Nanobody substitutions against a Pasteurellaceae putative addiction module antidote protein

The target is a putative addiction module antidote protein from Pasteurellaceae.

Target sequence: MKFIEYDAAKYLTDEETIAFYLTDALENGSEAEFLLALKNVAKARGMTQLAKDSGVPRESLYKTLSGESKPRFETITKIVNALGVNLAFTPRSTSI

Starting nanobody, numbered sequentially along the chain: QVQLVESGGGLVQAGGSLRLSCAASGYDVSFLNTGWFRQAPGKEREGVAAMIVLAGSTLYADSVKGRFTISRDKGKNTVYLQMDSLKPEDTATYYCAAVRLTRPASEFDHWGQGTQVTVSS

All structures and effects on binding described here are computed predictions, not measurements.

The first variant makes the substitution A55W in CDR2 of the starting design, where the alanine rests against target Y11. The predicted effect is negative, and the starting design remains the reference. The tryptophan variant cannot be placed reliably on the target, perhaps because the large ring has too little room beside Y11.

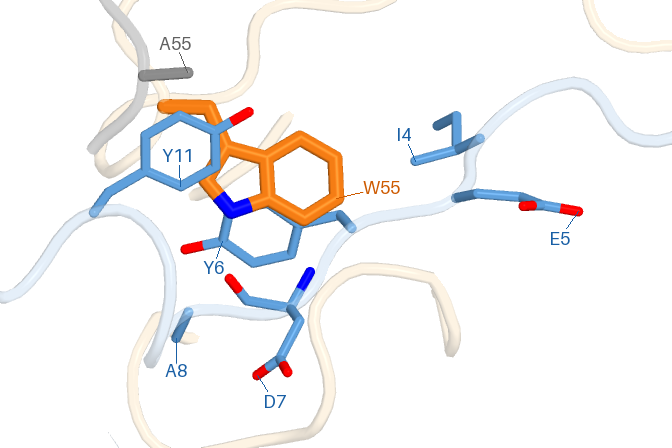
A55W laid onto the earlier design's pose, with the old side chain gray, the new one orange and target residues, including Y6, A8 and Y11, blue. Each close-up shows one of several predicted models, with close polar atoms joined by dashes; the text counts only contacts that most of the models share.

A50V enlarges a CDR2 alanine that sits against target F3 and I4. The modelled interaction gets weaker, so alanine stays. No dependable binding arrangement emerges with valine, whose branched side chain may crowd this segment of the target.

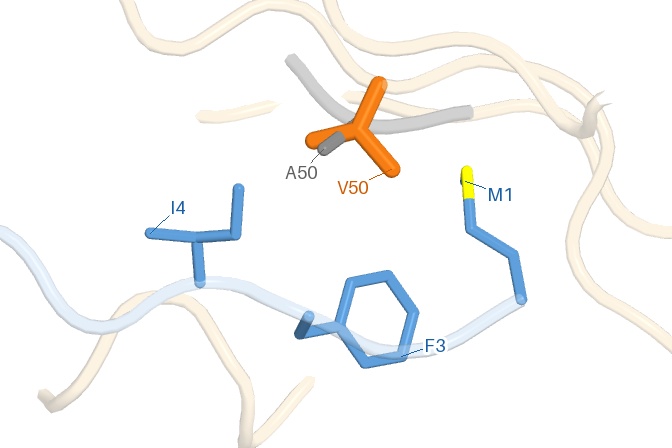
A50V beside target M1, F3 and I4.

L59R replaces a CDR2 leucine that touches target I4. It is expected to help, and the variant becomes the reference. Arginine also touches I4, so the contacts alone do not explain the gain. Its aliphatic stem may stand in for leucine while its charged tip suits the surrounding solvent.

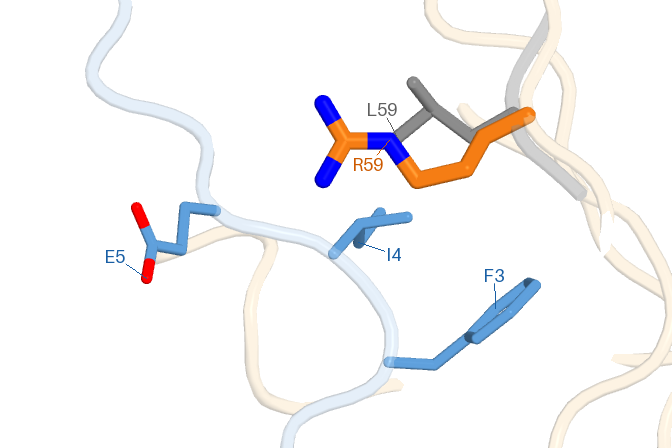
L59R with target F3, I4 and E5.

In CDR1, F31Y adds a hydroxyl to a ring lying against F20 and D24 on a target helix. The predicted effect is positive, and Y31 is carried forward. Tyrosine keeps both contacts, although binder R100 loses a hydrogen bond to the backbone of target N28. A ring with a polar edge plausibly suits a site that is part aromatic and part acidic.

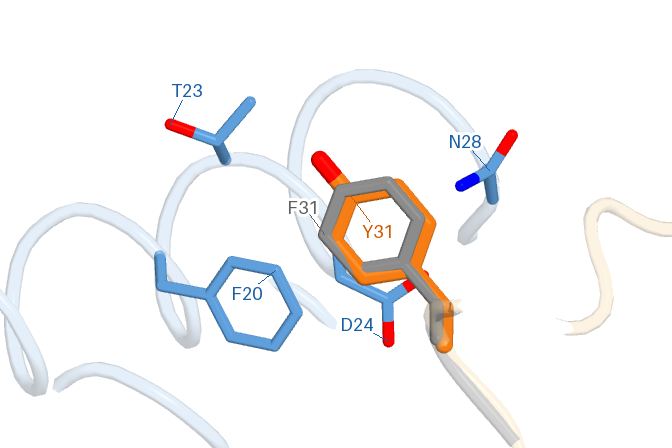
F31Y near target F20, T23, D24 and N28.

L101F alters a CDR3 leucine that nestles against target F20 and Y21 and hydrogen-bonds through its backbone to target Y6. The modelled interaction gets much weaker, and leucine is retained. The variant has no trustworthy placement, which suggests that the site cannot accommodate a larger, rigid ring.

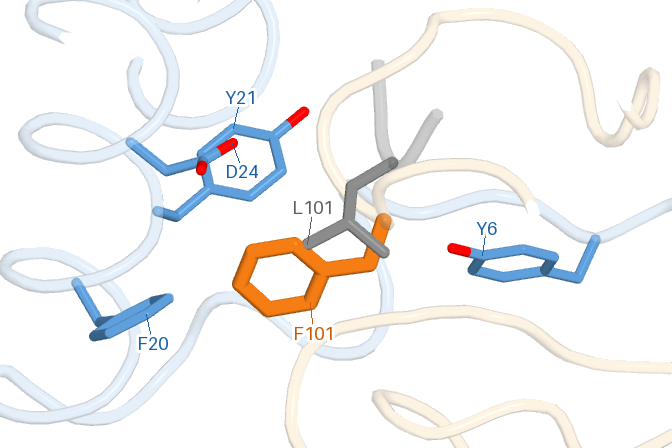
L101F among target Y6, F20, Y21 and D24.

S106L puts a hydrophobic side chain on a CDR3 position that touches target K2. Predicted binding is about unchanged, and the reference keeps serine. Leucine reaches target I4 and Y6, but binder F37, R45 and I52 lose their contacts with target F3, M1 and I4, respectively. The gains and losses may cancel.

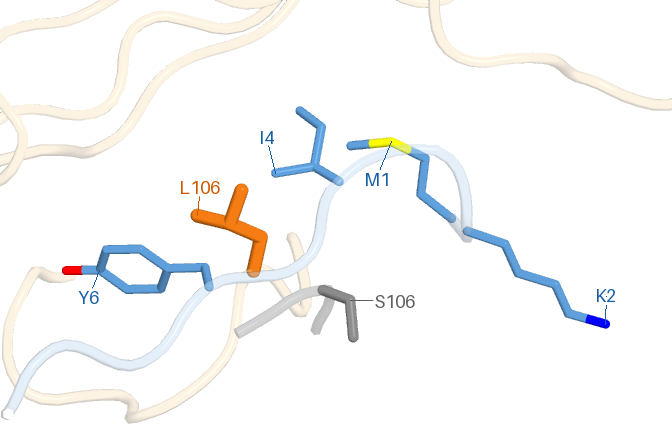
S106L with target M1, K2, I4 and Y6.

T102V exchanges a hydroxyl for a methyl group on a CDR3 residue that contacts target Y21. The modelled interaction gets stronger, making this the new reference. Valine lies against target E33, L36 and A37. With nearly the same shape as threonine, it probably fits this largely nonpolar helical patch without the cost of burying a hydroxyl.

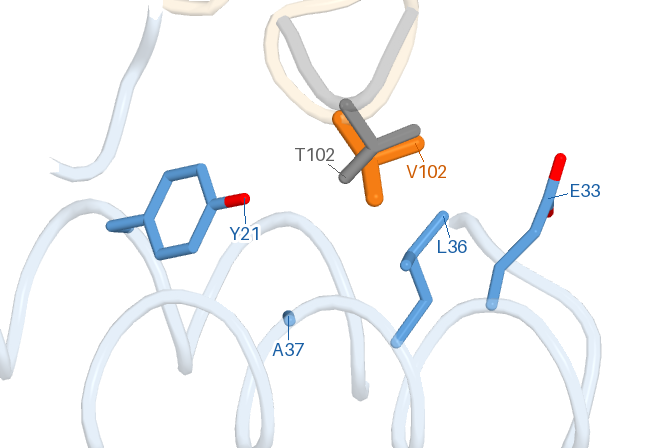
T102V and target Y21, E33, L36 and A37.

Next door, R103S shortens an arginine that only grazes target Y6. The substitution is expected to help and is kept. Serine also makes little contact with Y6, but the surroundings adjust. Binder N33 gains a contact with Y6 as binder L54 loses one, and binder V102 trades target L36 and A37 for Y21 and A25. The benefit may be indirect, with a smaller side chain letting CDR3 settle differently.

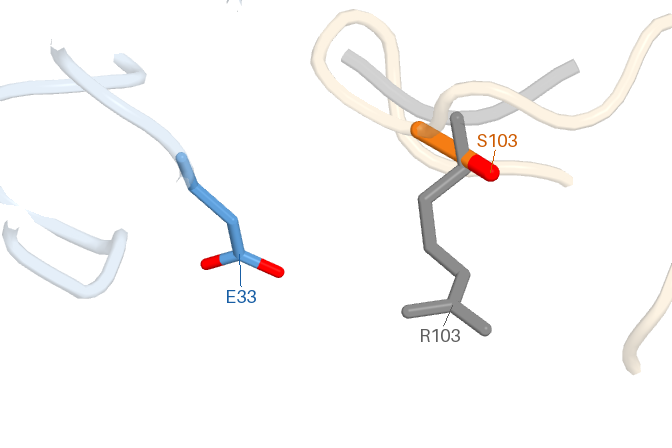
R103S shown with target E33.

D28S removes the charge from a CDR1 aspartate that has no consistent contact with the target. The predicted effect is strongly negative, so aspartate stays. Serine merely brushes target I96, which does not account for the loss. The aspartate might support the shape of CDR1 or contribute through its charge.

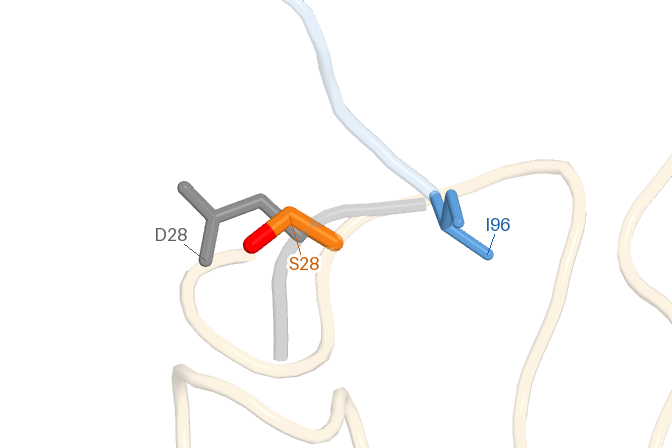
D28S shown with target I96.

G26L adds a side chain to a CDR1 glycine that likewise lacks a regular partner on the target. The modelled interaction stays about the same, and the substitution is not adopted. Leucine finds no partner either, probably because it lies outside the interface, though binder E107 gains a hydrogen bond to the backbone of target E5.

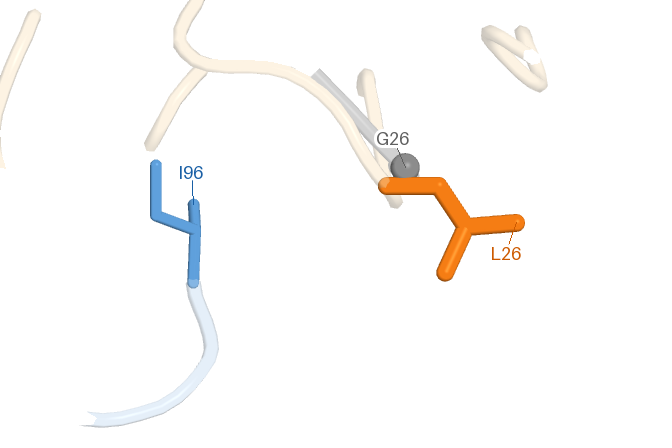
G26L shown with target I96.

Y27H changes a CDR1 tyrosine that hydrogen-bonds to target D24 and leans on both D24 and N28. The predicted effect is roughly neutral, and tyrosine remains. Histidine preserves the hydrogen bond and the N28 contact, so it seems able to do much the same job. Elsewhere, binder R100 bonds to the backbone of target N28, and binder V102 picks up target E33 and L36.

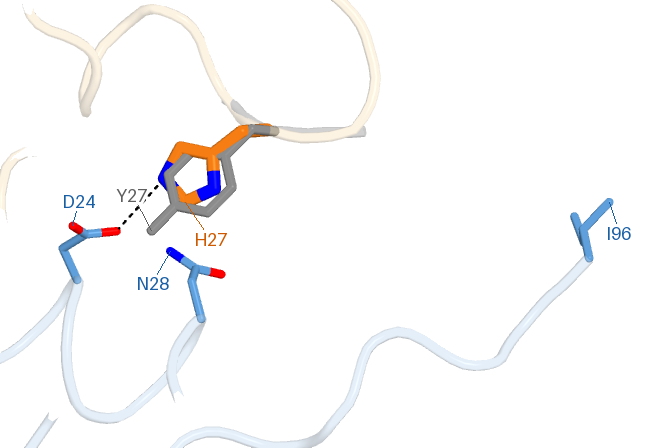
Y27H with target D24, N28 and I96.

A50G removes the CDR2 methyl group that touches target F3 in the current reference. This is expected to hurt badly, and alanine is kept. The complex can no longer be modelled with confidence. Glycine presumably leaves a gap or loosens the backbone, and together with the valine result this points to a space sized for alanine.

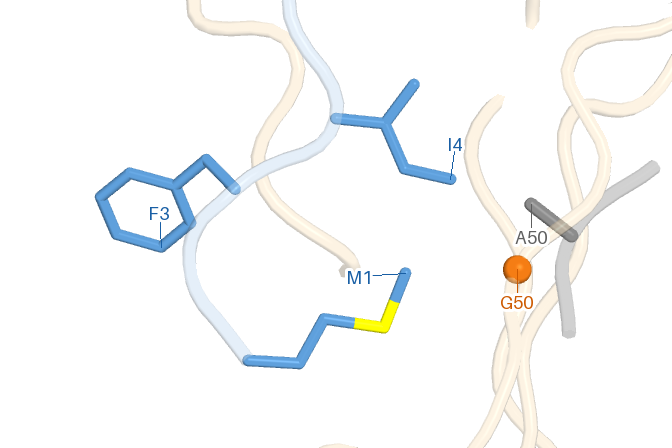
A50G beside target M1, F3 and I4.

S106N returns to the CDR3 serine, which now shares a backbone-to-backbone hydrogen bond with target Y6. The modelled interaction gets weaker, leaving the reference unchanged. Asparagine touches Y6 and bonds to its backbone, and binder V102 gains target L36 and A37, while binder E107 loses target K2. That loss may matter, but the contacts give no clear explanation.

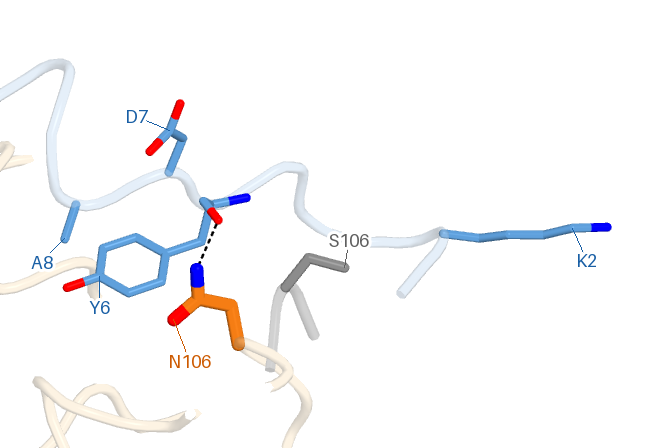
S106N with target K2, Y6, D7 and A8.

S106D places a negative charge on the same serine position, paired by its backbone with target Y6. There is little change in predicted binding, and serine again stays. Aspartate holds the backbone bond and meets target K2 in a salt bridge. The cost of stripping water from the two charges may offset their attraction.

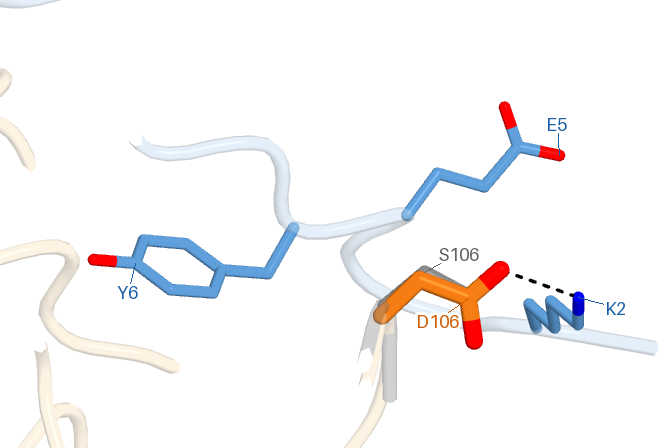
S106D with target K2, E5 and Y6.

D28Y/F108A replaces both the CDR1 aspartate, which has no lasting target contact, and a CDR3 phenylalanine that rests on target I4. The modelled interaction gets far weaker, and neither substitution is kept. Neither new residue holds a contact with the target, the nanobody shifts its position, and binder P104 loses target L36. Removing the ring from I4 is a plausible cause, but D28S was also damaging alone, so the blame cannot be assigned to either change.

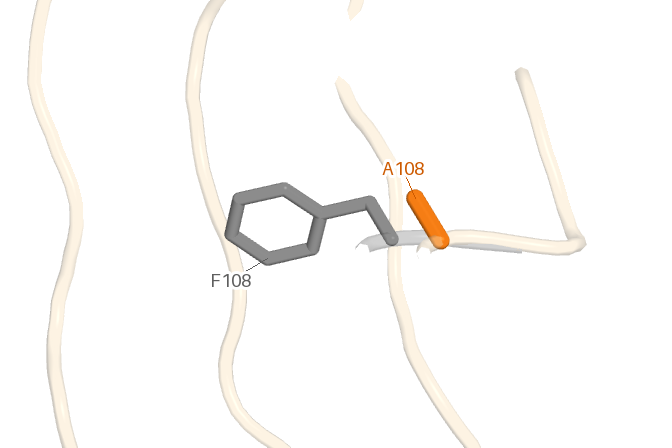
F108A with the old binder laid onto the new pose and no target residue near enough to be drawn.

E107W swaps a CDR3 glutamate lying against target K2 for a large aromatic residue. The predicted effect is negative, and glutamate is retained. Tryptophan touches target K2 and I4, and binder V102 adds target E33, L36 and A37. The extra packing apparently does not make up for losing an acidic group beside the lysine.

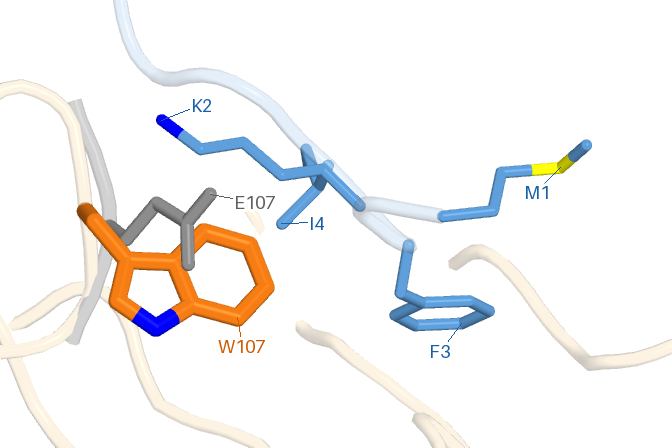
E107W alongside target M1, K2, F3 and I4.

G26K introduces a positive charge at the CDR1 glycine that stands clear of the target. It is expected neither to help nor to hurt appreciably, so glycine remains. Lysine only skims target I96, and binder E107 again gains a hydrogen bond to the backbone of target E5. As with leucine, the side chain seems too peripheral to matter.

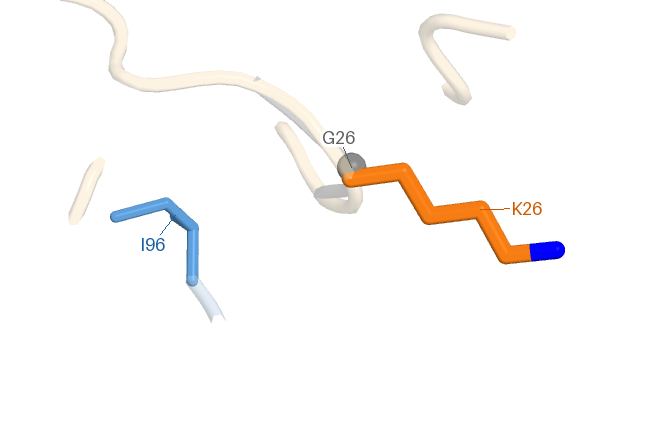
G26K shown with target I96.

R59K/P104E changes the CDR2 arginine, which now touches target F3 and hydrogen-bonds to its backbone, and the CDR3 proline that contacts target L36. The modelled interaction gets stronger, and both substitutions enter the reference. Each new residue keeps its predecessor's contacts, while binder V102 adds target E33, L36 and A37. Replacing proline may let CDR3 sit more closely against the helix, but neither substitution is tested alone, so the credit belongs to the pair.

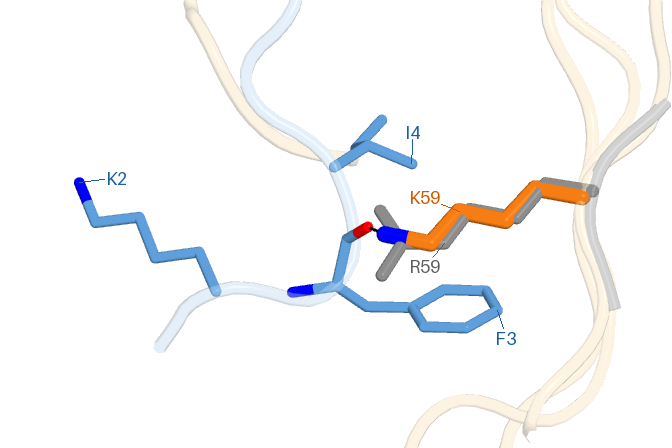
R59K with target K2, F3 and I4.

The best design overall is F31Y/L59K/T102V/R103S/P104E relative to the start. Its predicted binding is far stronger than that of the starting nanobody, and its interface is modelled with confidence.

Final nanobody: QVQLVESGGGLVQAGGSLRLSCAASGYDVSYLNTGWFRQAPGKEREGVAAMIVLAGSTKYADSVKGRFTISRDKGKNTVYLQMDSLKPEDTATYYCAAVRLVSEASEFDHWGQGTQVTVSS

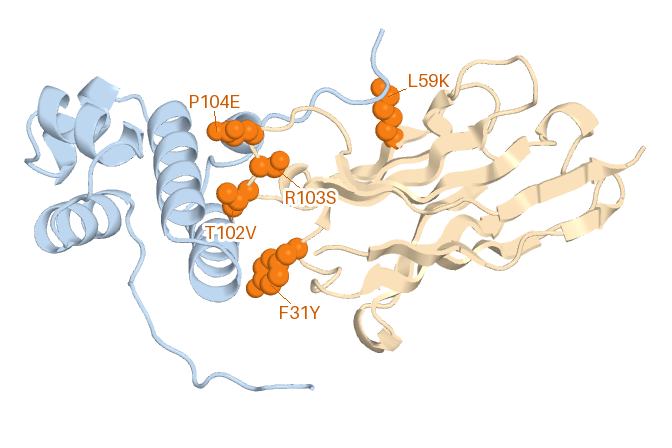
The whole final complex, with the target pale blue, the binder pale orange and the side chains that differ from the start as orange spheres.

The predictions favor a binder that holds both the target's N-terminal segment and its helical face. Along the segment, they favor alanine at binder position 50 against target F3, a long basic side chain at 59, and glutamate at 107, which ends up in a salt bridge with target K2. Binder F37, I52 and F108 supply hydrophobic cover for target F3 and I4, and the backbone of binder S106 pairs with target Y6. On the helices, they favor polar rings at binder 27 and 31 near target D24, leucine at 101 against target F20 and Y21, and valine at 102 reaching from target Y21 to L36 and A37. Binder R100 adds a salt bridge to target E33. Serine is preferred to arginine at binder 103, and E104 is supported only in combination with K59.

The predictions argue against valine or glycine at binder 50, bulky aromatics at 55, 101 or 107, and asparagine at 106. They also disfavor replacing binder D28, even though it makes no consistent contact. The changes tried at binder 26 and 106 bring no predicted gain, even where they add packing or a salt bridge.